The target was a Glomeromycetes protein containing a type IV restriction endonuclease Mrr domain, and the sequence used may cover just one domain of it. The binding site joined a hydrophobic helical stretch near the C-terminus to a lysine-rich helix near the N-terminus.

Target sequence: MVAEIETTSALKNKLKKTFKSPVEVFTNRIMHDETGNPIMEWDGILLCRDKVFLCECKHKISEEKLNEIVERLKEFPEKLKKAKDPEFKQLSDKELVGVACGSLFPEALKQKALEVGLIVVYPDGGRYYVGMPKKWMMSLCNFL

The starting design, a 64-residue minibinder: PTIEQIVKQKISEYLDIALNPEYYDEGMYGFSELLEFAKKNGMKKAVESLEIIMELAREHHEHQ

Structure prediction before any mutation:
Amino acid sequence: MVAEIETTSALKNKLKKTFKSPVEVFTNRIMHDETGNPIMEWDGILLCRDKVFLCECKHKISEEKLNEIVERLKEFPEKLKKAKDPEFKQLSDKELVGVACGSLFPEALKQKALEVGLIVVYPDGGRYYVGMPKKWMMSLCNFL
Amino acid sequence: PTIEQIVKQKISEYLDIALNPEYYDEGMYGFSELLEFAKKNGMKKAVESLEIIMELAREHHEHQ
């Protein structure tokens, strides 16, 4: 989808600028278990340093969609253990960061997404803006 | 608490302040003092994190 490509590109560019580091991008990836059954799908997966960014893109963001993303993030580590695909096995030791992307993203839901630790991506002034939550910024302080 | 834990706590406090548009300048001033402290104490990882976080806070403010 065009929207998925544009939001993924905006996030990629932001991460490259922030970390001054390469970003690997995978779109529309489905995780399968050892019997070949699908167990989870993400619209975008971005890898940068020790972090994996799991993107879900919707035309219109609703509170229900945000709650779904949060729940899927909680489930991801356990489902990753069941994944047979080699490309997903490399993610087991990385910090997980959720991303909510929307063409229509109500202001109150942007704030809610940031409060629960999601990166938000949405159109602003003819470009896509990438909003970073405090919780994610604090994750950069792993120098203890 | 360790010196690193104290620095992390102050980053959290200054971030709350800087992300509020009314108190951006106060938050960034706090960050600049903390950055100087971290540099004087050879806290290389804290300096790196502070520089990234300060840039992110500035970008957040400019989007407002």
């Amino acid at each position: 989808m065009v929207a998925e490509i544009e939001t993924t590109s905006a996030l990629k560019n932001k991460l490259k600028k922030t970390f001054k580091s390469p970003v690997e991008v995978f779109t529309n990836r489905i995780m399968h278990d050892e019997t070949g059954n699908p167990i989870m799908e993400w619209d975008g997966i971005l890898l940068c340093r020790d972090k994996v960014f799991l993107c879900e893109c919707k035309h219109k963001i609703s509170e229900e969609k945000l709650n779904e993303i949060v729940e899927r993030l909680k489930e991801f580590p356990e489902k990753l253990k069941k994944a047979k695909d080699p490309e997903f096995k490399q993610l087991s030791d990385k910090e997980l960061v959720g991303v909510a992307c929307g063409s229509l993203f109500p202001e109150a839901l942007k704030q809610k997404a940031l409060e629960v630790g999601l990166i938000v991506v949405y159109p602003d002034g003819g470009r896509y803006y990438v909003g970073m939550p405090k919780k994610w910024m604090m994750s950069l302080c792993n120098f203890l | 608490p360790t010196i690193e834990q104290i620095v992390k706590q102050k980053i959290s406090e200054y971030l709350d302040i800087a992300l509020n548009p009314e108190y951006y300048d106060e938050g960034m001033y706090g960050f600049s003092e903390l950055l100087e402290f971290a540099k004087k104490n050879g806290m290389k990882k804290a300096v790196e994190s502070l520089e990234i976080i300060m840039e992110l806070a500035r970008e957040h403010h400019e989007h407002q």

All structures and binding outcomes here were computed predictions, and none was measured in an experiment.

The binder met the site with its first and third helices. Each new design was compared with the reference, meaning the best design so far. Swaps always name binder residues, and the partners they touched belong to the target.

The first design was L19M/A46H/E48A/E59R. Originally, L19 grazed target K134 and M137, A46 rested on F143, E48 formed a salt bridge with R49, and E59 paired with K14 and K17. The design ranked far worse, and no reliable binding pose emerged. Putting arginine beside the target's lysines probably turned attraction into repulsion, though any of the swaps could have contributed.

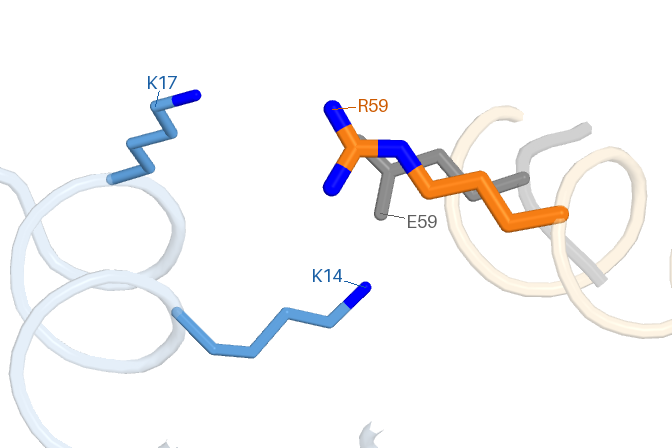
E59R beside target K14 and K17, with the old side chain in gray, the new one in orange and target residues in blue. Each close-up shows one of several predicted models, with close polar atoms joined by dashes; the text follows the consensus of the predictions, so the two can differ.

V7W/I53F enlarged two hydrophobic residues: V7, which lay against target F143, and I53, against L140. This pair ranked far below the reference. Its placement was uncertain, perhaps because the aromatic rings were too bulky for spaces that had held smaller, branched side chains.

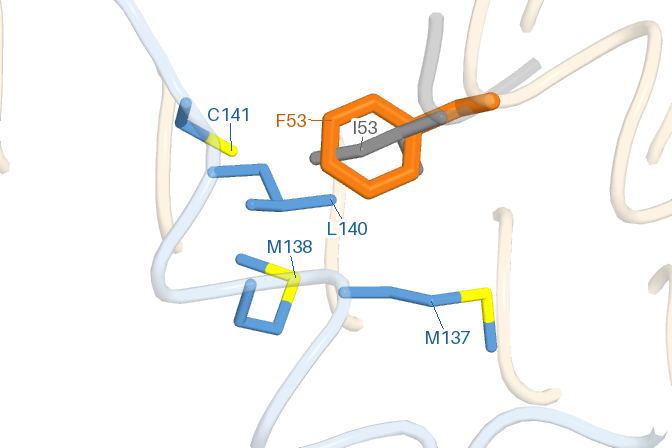
I53F among target M137, M138, L140 and C141.

Next came D16S/E55Q/L56I. D16 had formed a salt bridge with target K134, E55 had just reached K17, and L56 had leaned on W136 and M137. The ranking was far worse. The binder shifted, bringing S16 against M138 and I56 against T18 and M137. Losing the charge pair and reshaping the leucine may both have unsettled the fit.

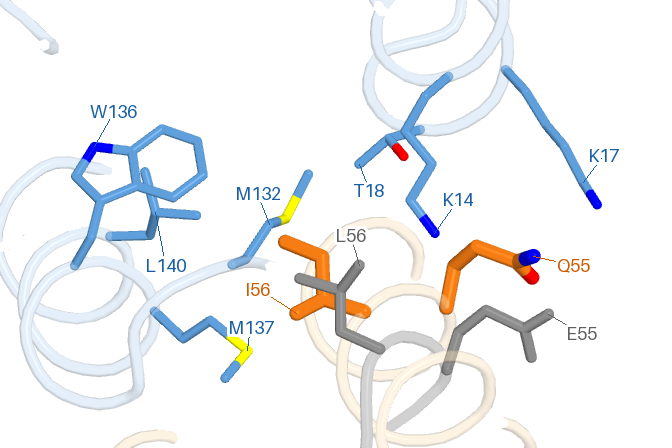
L56I and E55Q near target K17, T18, W136 and M137.

L15N/D16T/E48S replaced a leucine nestled against target K134 and M137, along with the acids paired with K134 and R49. It ranked far worse, with no dependable pose. Asparagine is a poor substitute for leucine's nonpolar surface, and neither threonine nor serine can form a salt bridge, so several losses plausibly added up.

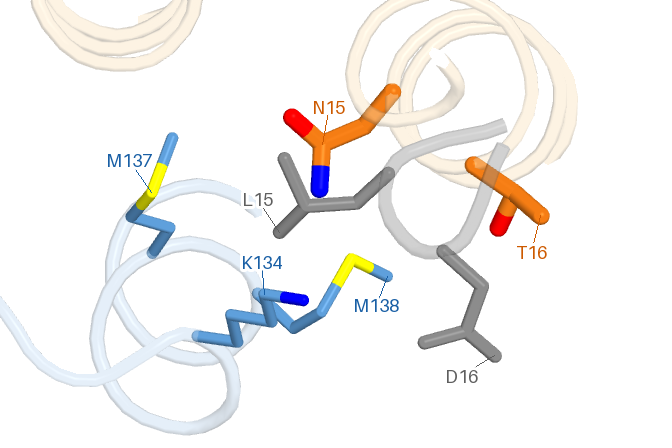
L15N and D16T beside target K134, M137 and M138.

E4Y/A46H changed two residues that both touched target F143. The design ranked better and became the reference. H46 stayed on F143, while Y4 had no lasting partner. Elsewhere, binder K8 gained a hydrogen bond to N142 and binder H63 packed against D124, although I11 left F143. A subtle resettling may have helped, but neither swap could be credited alone.

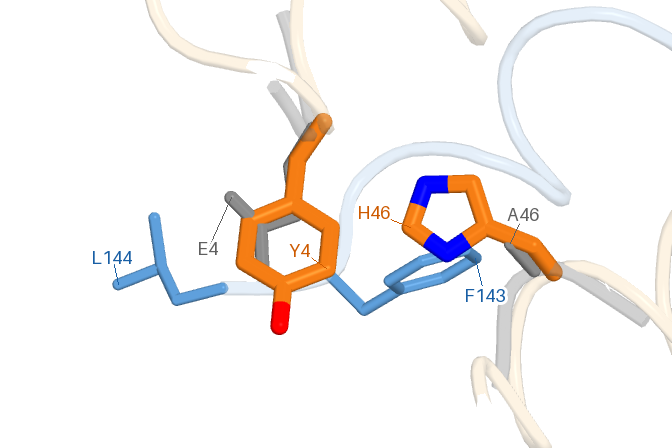
A46H and E4Y with target F143 and L144.

H60Y/H63L altered the end of the third helix, where H60 brushed target Y129 and H63 hydrogen-bonded to Y122 and D124. It ranked far worse than the new reference. In a displaced pose, Y60 met K134 and M137, while L63 lay on L114 and Y122 with a backbone hydrogen bond to Q111. Leucine's side chain could not replace histidine's hydrogen bonds, which may have held this end in place.

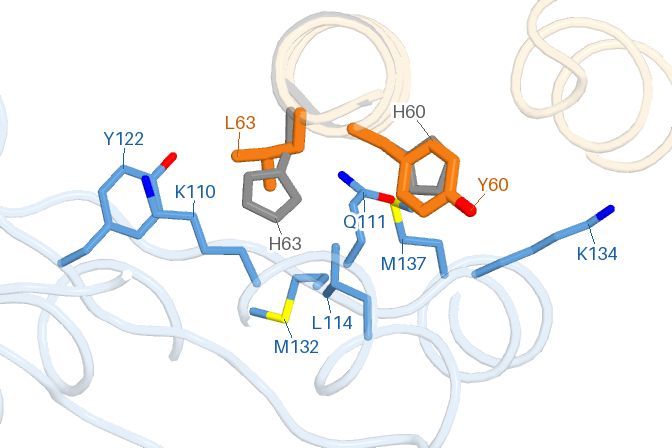
H63L and H60Y near target Q111, L114, Y122, K134 and M137, with the old binder laid onto the new pose.

In K8R/I11D/E48K/E59G, the outgoing K8 and I11 had covered target M138 and C141, with K8 also bonding to N142. E48 had paired with R49, and E59 with K14 and K17. The result ranked far worse and could not be placed with confidence. A charge on the hydrophobic patch, combined with the removal of both acids, was a likely cause.

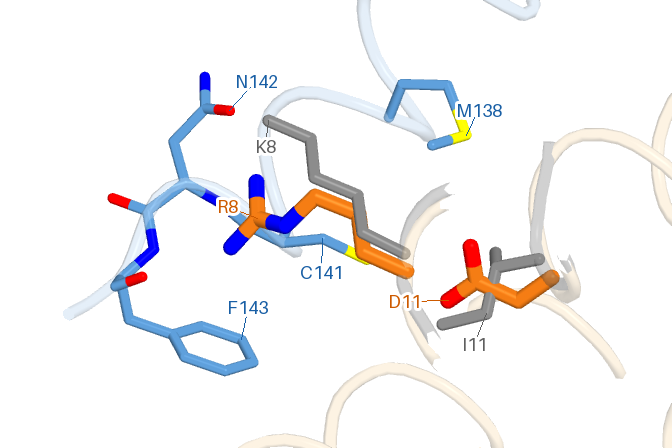
K8R and I11D near target M138, C141 and N142, with the variant laid onto the earlier design's pose.

L15H/K45R/E59M involved L15, seated on target K134, M137 and M138, along with K45 on F143 and E59 opposite K14 and K17. A far worse ranking followed, without a trustworthy pose. Histidine may have been too polar for the target's methionines, while methionine at 59 offered the lysines no countercharge.

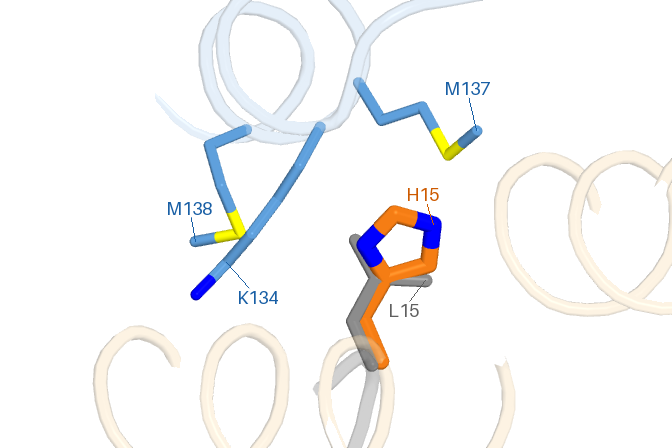
L15H beside target K134, M137 and M138, with the variant laid onto the earlier design's pose.

E13K/E26K/S49A/I52T combined two charge reversals at positions lacking steady target contact with two swaps at target L140. There, S49 had hydrogen-bonded to the backbone and I52 had supplied packing. This design ranked better, and all four swaps were carried forward. A49 now rested on L140, and T52 spanned L140 and T18, although the salt bridges from binder E48 to R49 and E59 to K17 disappeared. Smaller side chains may have seated the helix more comfortably, but the charge reversals could also have mattered.

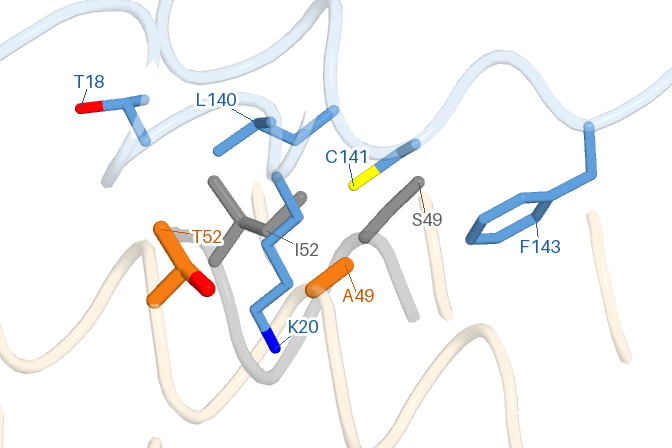
S49A and I52T near target T18, K20 and L140.

I11T/L15Y/A49K changed three nonpolar contacts: I11 on target M138 and C141, L15 on K134, M137 and M138, and A49 on L140. It ranked far worse, leaving the pose unresolved. Threonine probably covered less of the patch, while tyrosine and lysine may have crowded it.

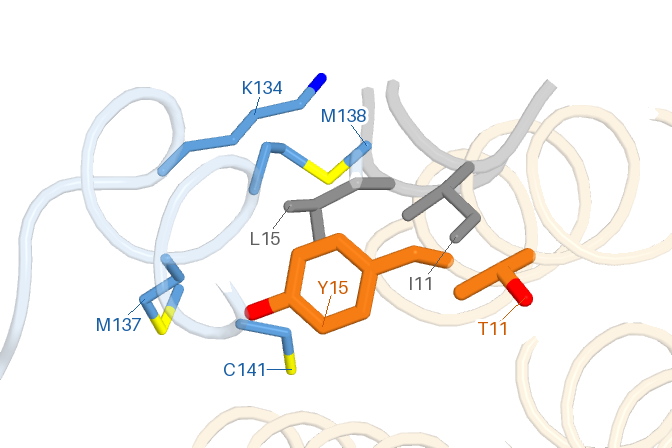
L15Y and I11T with target K134, M137, M138 and C141.

Then came S12D/A38V/K45N. S12 had hydrogen-bonded to target K134 and touched M138, A38 had no steady partner, and K45 had lain on F143. Ranking better, this design took over as the reference. D12 formed a salt bridge with K134 and kept the M138 contact, whereas V38 stayed off the interface and N45 only skimmed L144. A second acid at K134, alongside binder D16, was a plausible source of the gain, though it was never tested alone.

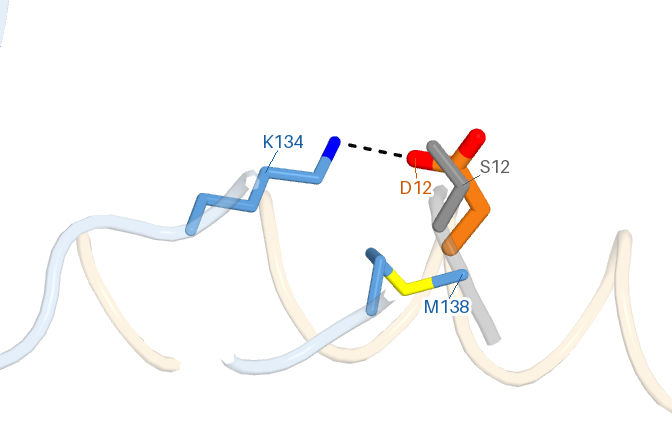
S12D beside target K134 and M138.

In I17L/G30N/E48D/T52A, the first two positions had no regular target contact, while E48 had rested on K20 and T52 on T18 and L140. The design ranked worse. D48 gained a salt bridge with K20, but A52 hardly reached its partners. Binder A49 also left L140, and E55 lost the salt bridge it had by then formed with K17. Those losses apparently outweighed the new charge pair.

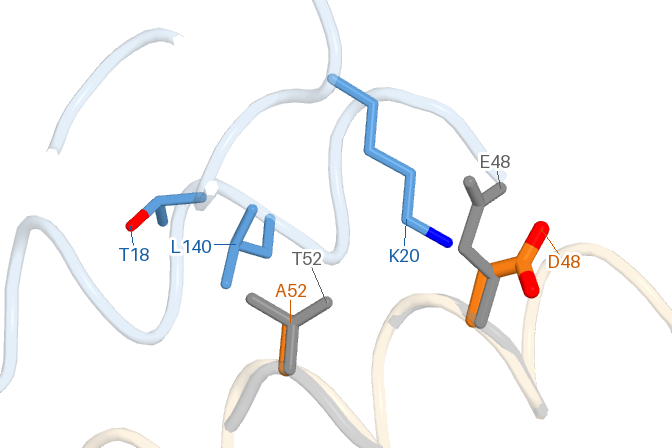
T52A and E48D near target T18, K20 and L140.

L15V/L56M exchanged two leucines, L15 on target K134, M137 and M138, and L56 on M137. It ranked far worse. M56 reached T18 and M132 as well as M137, but V15 retained only K134, and binder L19 lost its contact with that lysine. Valine was probably too short to cover the methionines, though a cost from M56 could not be excluded.

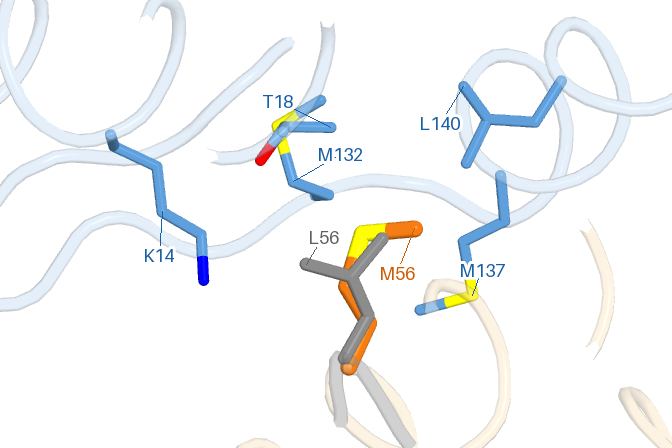
L56M among target K14, T18, M132, M137 and L140.

With L19Q/E55R/L56E, the affected contacts were L19 on target K134, the E55 salt bridge to K17, and L56 on M137. This combination fell far below the reference. E56 paired with K14 and still touched M137, but Q19 had no stable partner, R55 scarcely met K17, and binder I53 came off L140. The added salt bridge seemingly could not repay the lost one and the cost of a charge amid hydrophobic packing.

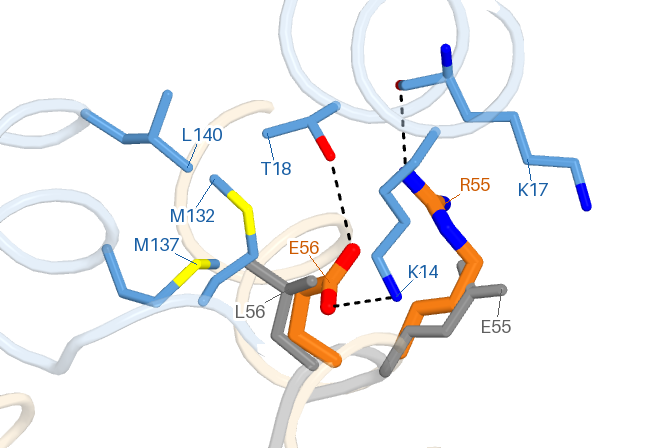
L56E and E55R near target K14, K17, M137 and L140.

I11A/D16P edited the first helix, where I11 sat on target M138 and C141 and D16 paired with K134. It ranked far worse. The binder moved, leaving A11 on C141 alone and P16 on M138, and binder D12 lost its salt bridge to K134 too. Alanine's short reach and proline's tendency to disrupt helices were both credible causes.

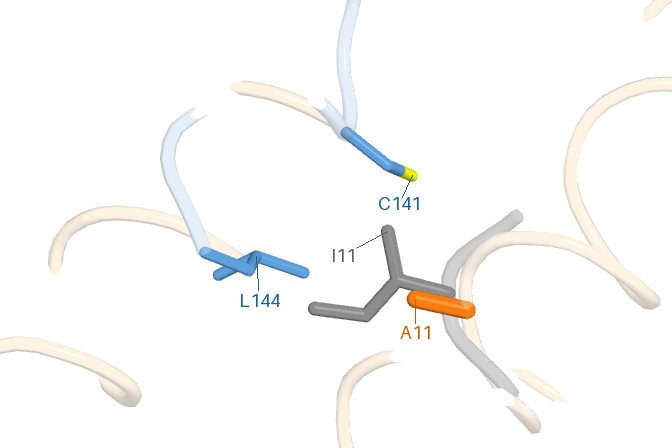
I11A near target C141 and L144, with the old binder laid onto the new pose.

L15K/E48Q/I53W/E59R touched both binding helices. L15 had contacted target K134, M137 and M138, E48 had met K20, I53 had covered M137 and L140, and E59 had paired with K14. The design ranked far worse and had no convincing pose. The new positive charges likely clashed with the target's lysines, and tryptophan may have overfilled position 53.

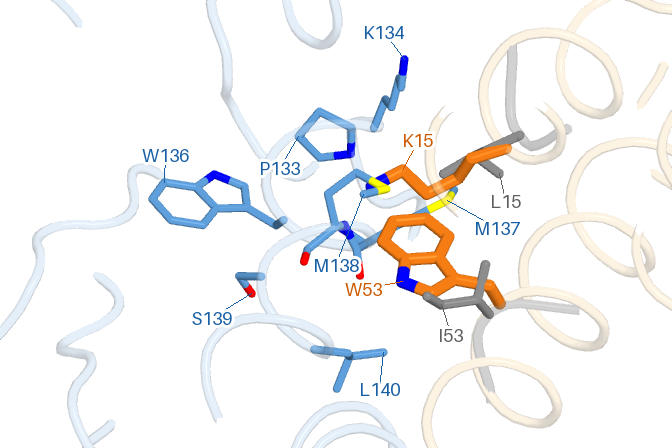
L15K and I53W near target K134, M137, M138 and L140, with the variant laid onto the earlier design's pose.

D12Y/L19F/H46L/L56H replaced two partners of target K134, D12 and L19, plus H46 on L144 and L56 on M137. Its ranking was far worse. With the pose uncertain, contacts could not explain why, although removing an acid from K134 and setting a polar ring against M137 were reasonable suspects.

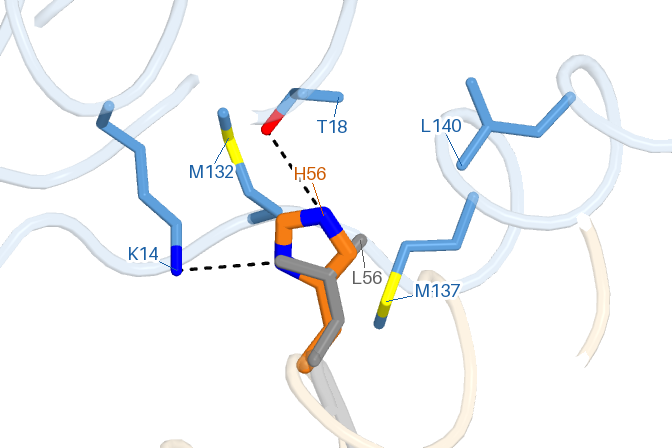
L56H among target K14, T18, M132, M137 and L140.

E48D/T52I/E59I altered the third helix's contacts with target K20, with T18 and L140, and with K14, respectively. It ranked far worse, and no clear pose was found. D48 and I52 had each appeared in designs with defined poses, which cast suspicion on the loss of the E59 salt bridge without isolating it.

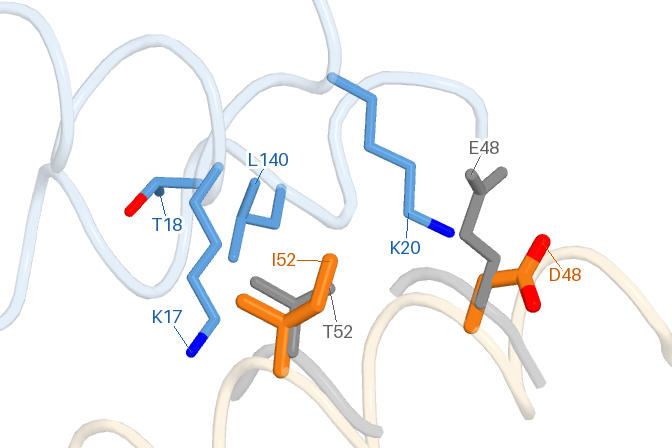
T52I and E48D near target K17, T18, K20 and L140.

The best design overall was the reference built from E4Y/A46H, then E13K/E26K/S49A/I52T, then S12D/A38V/K45N. It ranked far better than the starting design, and its interface was predicted with confidence.

Final sequence: PTIYQIVKQKIDKYLDIALNPEYYDKGMYGFSELLEFVKKNGMKNHVEALETIMELAREHHEHQ

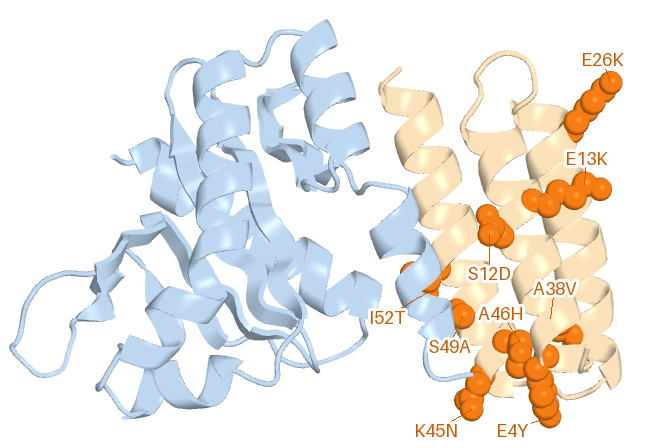
The whole final complex, with the target in pale blue, the binder in pale orange and side chains that differ from the start as orange spheres.

Against this target, the predictions favored a core of medium-sized aliphatic side chains: binder I11, L15, I53 and L56 over target M137, M138, L140 and C141. Beside that core they favored the compact A49 and T52 at target L140, with threonine also reaching T18. Around the edge they favored acids facing the target's lysines, with D12 and D16 at K134, E55 at K17 and E59 at K14, plus a hydrogen-bonding histidine at 63 for target D124.

Because the swaps came in groups, lessons about single positions remained inferences. Still, every design that replaced L15 or L56 ranked far worse, and every one that replaced E59 also lacked a reliable pose. The predictions argued against shrinking the core or filling it with polar groups or large rings, against proline in the first helix, and against positive charges opposite the target's lysines. A new salt bridge was not enough when nearby packing was lost with it.